# Fitting a Minibinder to a DUF7683 Domain

A phenylalanine on a helix of the target, a DUF7683 domain-containing protein from Vibrionaceae, marks the site studied here. Beside it lie a glycine-rich loop and strands bearing glutamates.

Target sequence: MKVVVEAFDKESELLVFEIEIEKLHLDKIKQIAGLTEDDMNFLLSGAGGFDLSADQVKEIEMATSKAIYRLDCDFQLGTGA

Starting binder, 66 residues: SEEERRRRAKAIFRERAAEKGASEEMTEKLWEKMLEIVEENPRIQVRQKGQVPNFVDYLIELVRSQ

That phenylalanine, target F42, meets binder I44, F55 and Y58. The binder loop containing I44 runs along target G49 to D51 and reaches toward the strands, while the binder's third helix lies against target S45 to G48. All structures and binding effects described here, however plausible, are computed predictions rather than measurements. Each round alters the best design so far, called the parent sequence, and is judged against it.

## The third helix and the adjoining loop

Round 1 makes the substitution N54->I in the third helix, where the asparagine rests on target G46 and hydrogen-bonds to its backbone. The modelled interaction gets much weaker, and no reliable binding arrangement emerges. Glycine offers little besides backbone, so a side chain unable to hydrogen-bond is probably a poor partner. The parent sequence is kept.

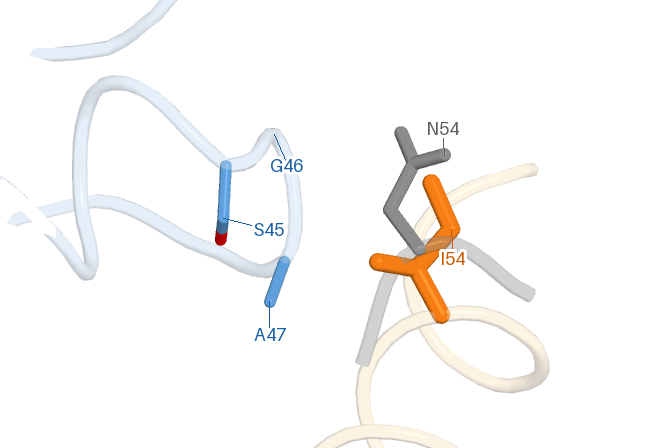
N54->I beside target S45, G46 and A47, with the old side chain gray, the new one orange and target residues blue. In every panel, a dashed line is a polar contact in that particular model; the discussion ignores those that don't recur across predictions.

Round 2 combines I44->Y and F55->N. Binder I44 lies against target F42 and F50, and binder F55 against target F42 and A47. The pair greatly weakens the modelled interaction, leaves the binder's placement uncertain and is dropped. Tyrosine may crowd the site, and asparagine removes nonpolar surface, but their effects cannot be separated.

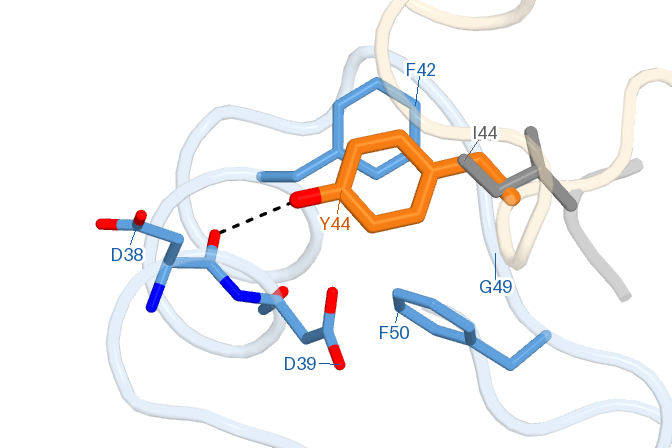
I44->Y with target D38, D39, F42, G49 and F50.

In round 3, R47->Q replaces a loop arginine that leans on target F8 and Q76 and hydrogen-bonds to the backbone of target E13. The modelled interaction becomes far weaker, with no dependable structure of the complex. Glutamine, shorter and uncharged, probably cannot span the same contacts, and R47 stays.

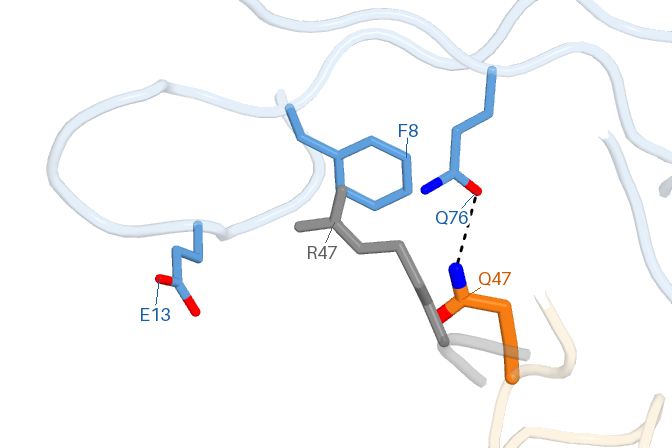
R47->Q with target F8, E13 and Q76.

## The backbone pairing around target D51

Round 4 introduces R43->Q and Q45->S. The binder's R43 side chain hydrogen-bonds to the backbone of target A33 and D51, while Q45 bonds to D51 and contacts target Q76. Their main chains pair with target D51 and G49, respectively. A much weaker modelled interaction results, without a trustworthy placement, and neither change is kept. Both side chains lose reach, so either could be responsible.

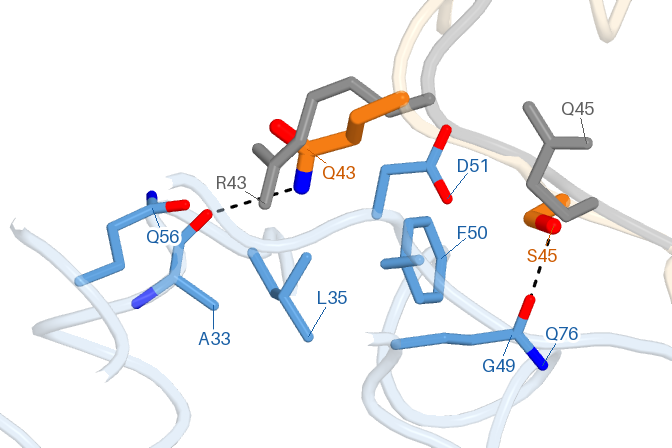
R43->Q and Q45->S with target A33, G49, D51 and Q76.

Round 5 tries Q45->K alone, changing the glutamine that touches target G49, D51 and Q76. The modelled interaction gets stronger. Lysine keeps the backbone bond to G49 and the packing against D51 and Q76, while a salt bridge to D51 replaces the neutral hydrogen bond. Adding charge complementarity without sacrificing packing is the likely benefit. K45 enters the parent sequence.

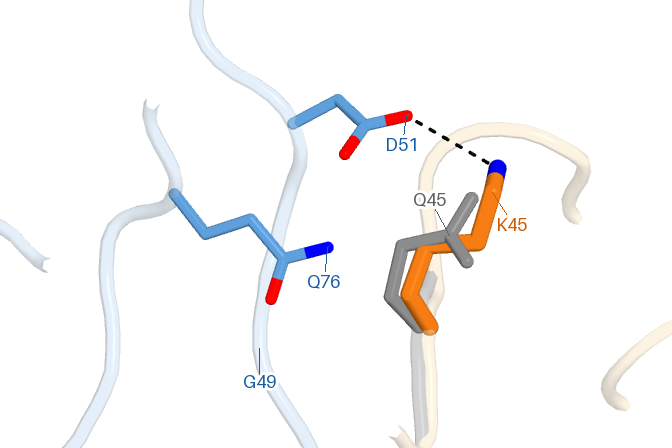
Q45->K with target G49, D51 and Q76.

## The aromatic surfaces and their borders

Round 6 pairs I44->K, at the contact with target F42 and F50, with Q51->L, where the third helix rests on target A47 and G48. The modelled interaction weakens sharply, and the binder cannot be placed with confidence. Putting a charge against the nonpolar patch could be costly, although the leucine may contribute too. Both are discarded.

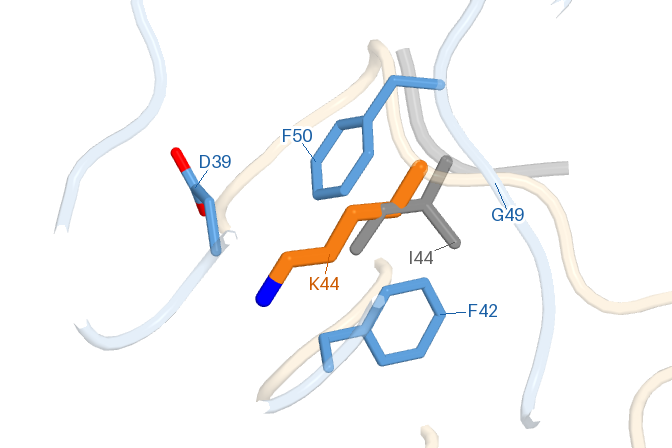
I44->K with target D39, F42, G49 and F50.

Round 7 applies R47->M to the arginine spanning target F8, Q76 and E13. The result is a far weaker modelled interaction and an uncertain complex, so the parent sequence stands. Methionine is flexible and suits an aromatic neighbour, but it cannot donate a hydrogen bond to the E13 backbone, suggesting that packing alone is insufficient.

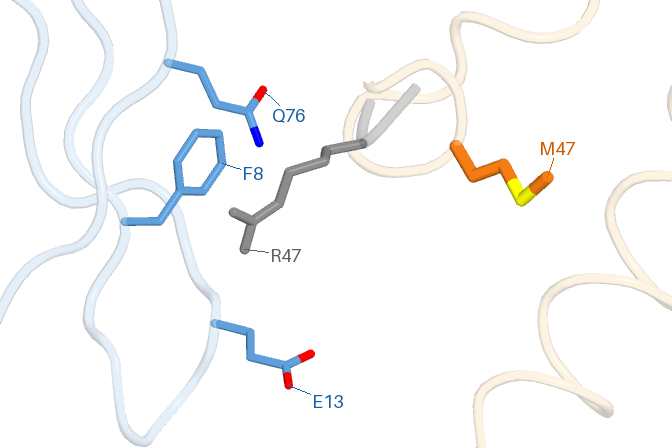
R47->M near target F8, E13 and Q76.

In round 8, N54->T alters the binder's hydrogen-bonding partner for target G46. The modelled interaction gets much weaker, no convincing placement appears, and N54 remains. Threonine can hydrogen-bond, but its hydroxyl has less reach than asparagine's amide. Like isoleucine, it also branches close to the backbone, which helices tend to disfavor. Either a lost bond or this branching could explain both results.

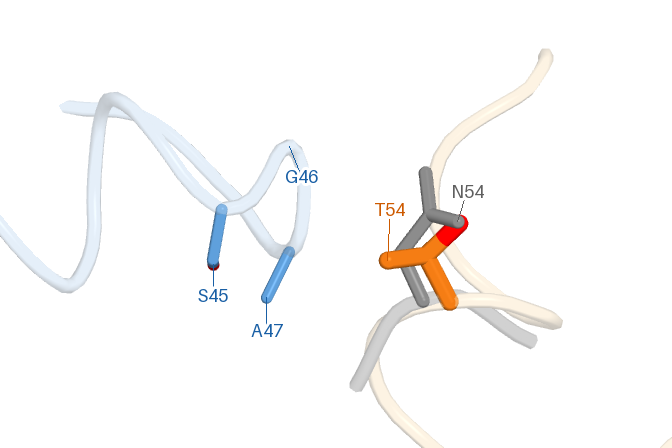
N54->T beside target S45, G46 and A47.

Round 9 makes I44->L at the loop position lying on target F42 and F50. The modelled interaction is far weaker, with no reliable arrangement to inspect, and isoleucine is retained. The two side chains match in size and are similarly nonpolar, so the position appears sensitive to shape, whether through packing or through the conformation of the loop.

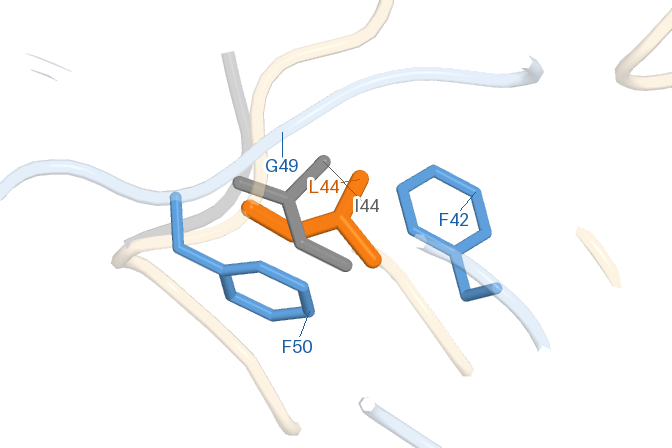
I44->L with target F42, G49 and F50.

Round 10 tests V46->I on a loop residue that only grazes target A47. The modelled interaction is essentially unchanged. Isoleucine makes the same marginal contact, so its extra carbon apparently finds little to pack against. The parent sequence keeps V46.

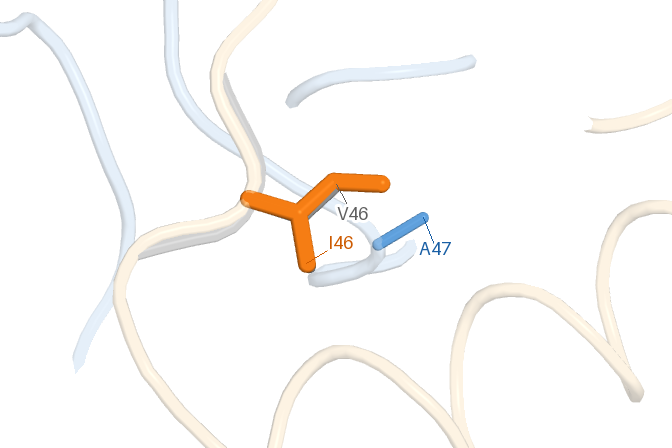
V46->I beside target A47.

Round 11 makes R43->K, where the arginine hydrogen-bonds to the backbone of target A33 and D51. This leaves the modelled interaction much weaker and the binding geometry unresolved, so R43 stays. Lysine preserves the charge, which suggests that arginine's broad guanidinium group, able to donate hydrogen bonds in several directions, is the useful feature.

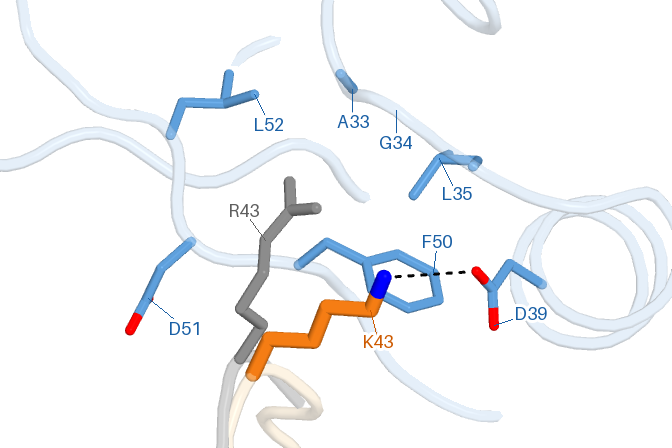
R43->K with target A33, G34, L35 and D51.

In round 12, Y58->I changes the third-helix residue covering target F42 and S45. The modelled interaction weakens greatly, and the variant, which has no well-defined placement, is set aside. Isoleucine probably lacks the reach and flat surface that tyrosine offers to F42.

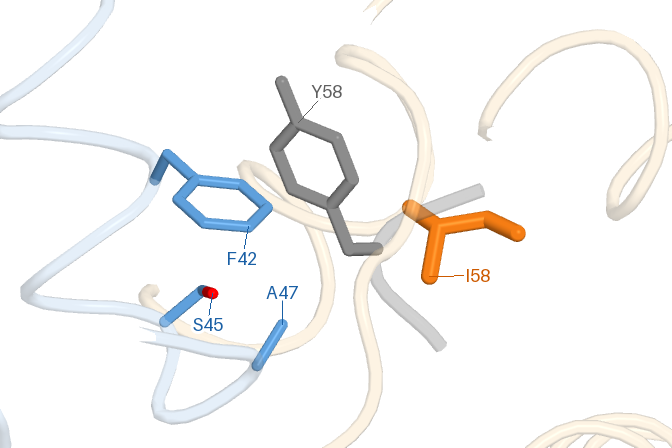
Y58->I with target F42, S45 and A47.

Round 13 tries R47->F at the contact with target F8, Q76 and the E13 backbone. The modelled interaction becomes far weaker, the complex is uncertain, and the change is rejected. A ring might in principle pack with F8, but it cannot replace the bond to E13, a plausible shortcoming shared with methionine.

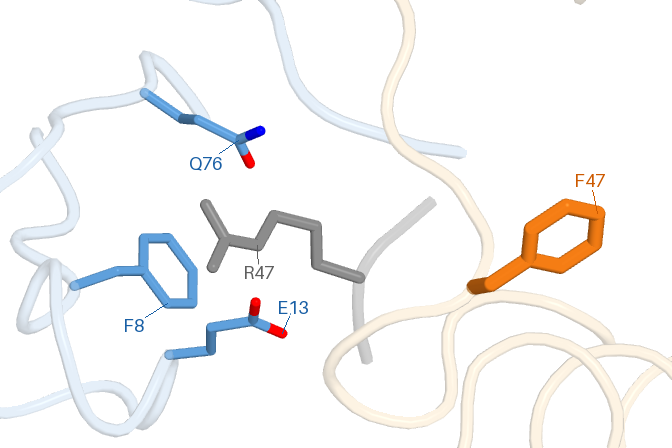
R47->F laid onto the parent's pose, with target F8, E13 and Q76.

## The binding loop and its supporting scaffold

Round 14 makes V38->L in the binder's second helix, at a position with no persistent target contact. A stronger modelled interaction follows, and L38 joins the parent sequence. Leucine makes no lasting contact either, so the interface contacts do not explain the gain. Its greater preference for helices might help support the nearby loop.

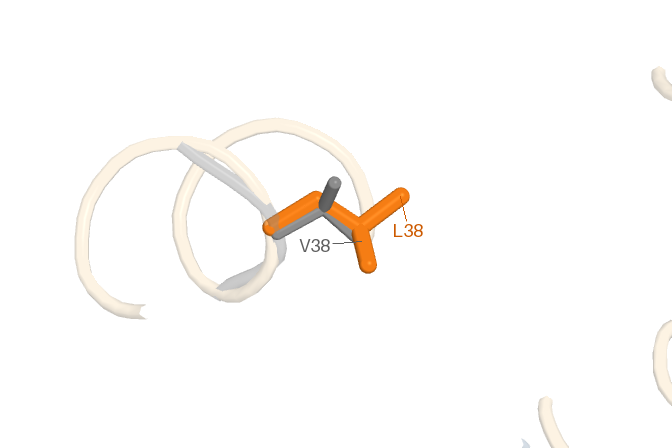
V38->L, with no target residue near enough to draw.

Round 15 introduces R43->F. In the current parent sequence, the arginine side chain bonds to the backbone of target A33, and its main chain pairs with target D51. The modelled interaction gets weaker, and R43 is kept. Phenylalanine preserves the main-chain pairing but loses the bond to A33, again pointing to the guanidinium group. The loss is milder than with lysine, though the different parents prevent a direct comparison.

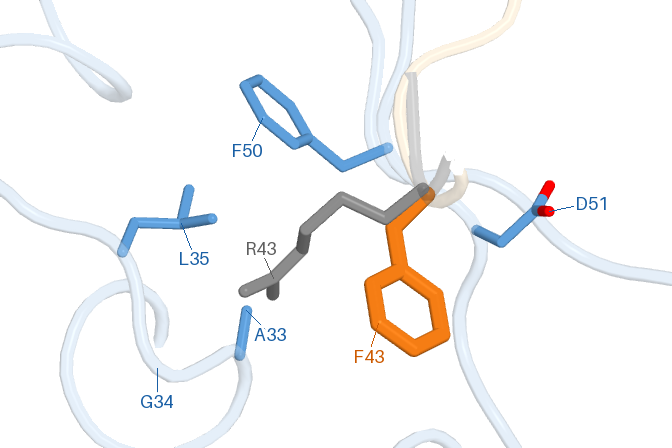
R43->F with target A33, G34, L35, F50 and D51.

Round 16 combines A22->V, in a separate loop without consistent target contact, and Q48->R, at a glutamine that hydrogen-bonds to target E6. The modelled interaction strengthens, and both substitutions are carried forward. Binder R48 forms salt bridges with target E6 and E18, and binder Y58 regains packing against target S45, while V22 still makes no regular contact. Matching the acidic patch is the likeliest explanation, but neither substitution is tested alone.

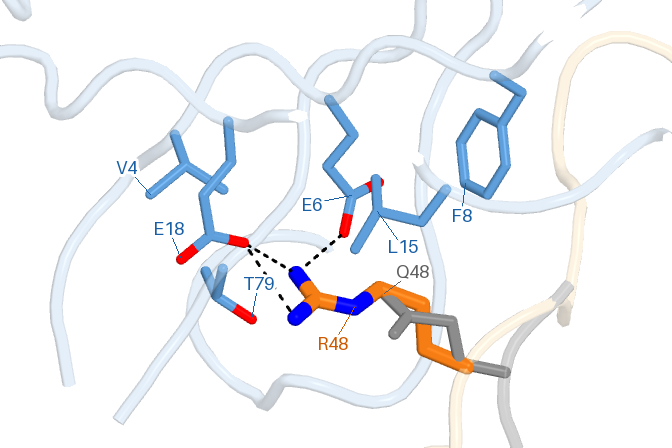
Q48->R with target E6, F8, L15 and E18.

In round 17, P42->Y replaces a loop proline that just brushes target D51. The modelled interaction gets much weaker, with no credible placement, and P42 remains. So slight a contact hardly explains the loss. Proline may hold the loop in shape, or tyrosine may be too bulky here.

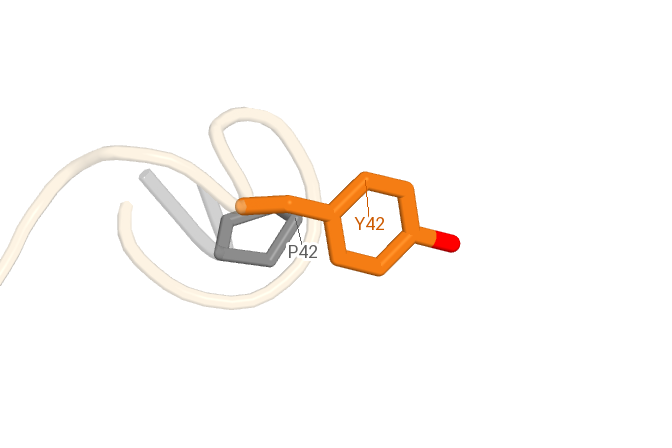
P42->Y, with no target residue near enough to draw.

Round 18 makes K45->S and R48->E, at the residues forming salt bridges with target D51 and with target E6 and E18, respectively. The modelled interaction is far weaker, and both are dropped. Serine keeps the backbone bond to target G49 and hydrogen-bonds to D51, but loses the packing and salt bridge. Glutamate puts a negative charge near E6. Elsewhere, binder R47 trades its bond to target E13 for a salt bridge with D51, and the binder's R43 side chain loses its bond to the D51 backbone. Poorer charge matching probably contributes, though each substitution's share is unknown.

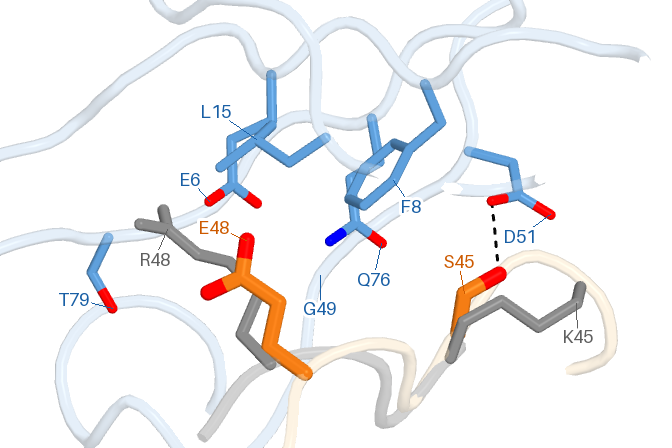
K45->S and R48->E with target E6, G49, D51 and Q76.

Round 19 tests R47->L, where arginine lies on target F8 and Q76 and reaches the E13 backbone. The modelled interaction weakens greatly, no dependable complex emerges, and the parent sequence is unchanged. Taken with glutamine, methionine and phenylalanine, leucine suggests that this position needs both length and a charged, hydrogen-bonding tip.

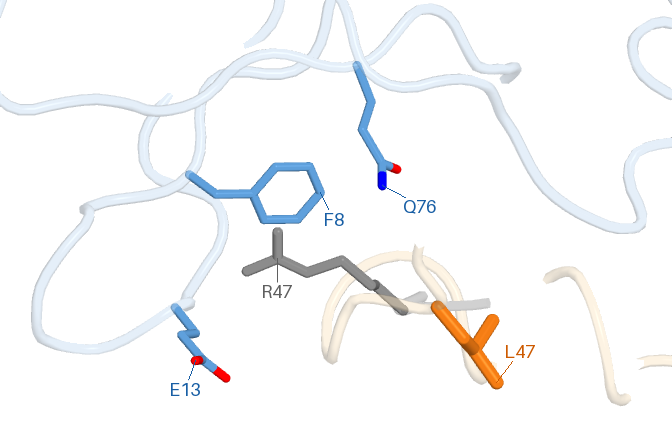
R47->L near target F8, E13 and Q76.

## The whole interface

The best design carries A22->V, V38->L, Q45->K and Q48->R. Its modelled interaction is much stronger than that of the starting binder, and its interface is predicted with confidence.

Final sequence: SEEERRRRAKAIFRERAAEKGVSEEMTEKLWEKMLEILEENPRIKVRRKGQVPNFVDYLIELVRSQ

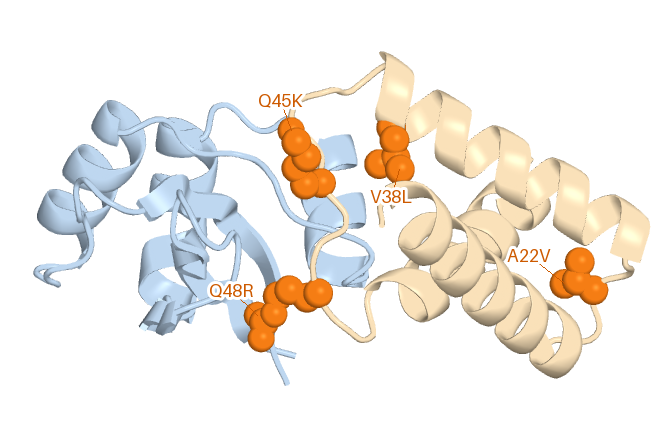
The final complex, with the target pale blue, the binder pale orange and side chains that differ from the start as orange spheres.

The predictions favor a binder loop that pairs its backbone with target G49 and D51 and presents long, positive side chains. Lysine at binder position 45 complements target D51, and arginine at 48, introduced together with V22, meets target E6 and E18. Positions 43 and 47 favor arginine over every alternative tried, apparently because it reaches the target backbone at A33 and E13.

Around target F42, the predictions favor closely fitted packing, supplied by binder I44, Y58 and probably F55. Along the target's glycine-rich loop, binder N54 provides an amide for the G46 backbone, while Q51 adds packing whose value is not tested separately. Behind the contacts, proline at 42 and leucine at 38 are preferred. The changes to avoid are those that shorten the loop's basic side chains, remove hydrogen bonds to the target backbone, reshape the packing on F42 or, probably, bring negative charge to the acidic patch.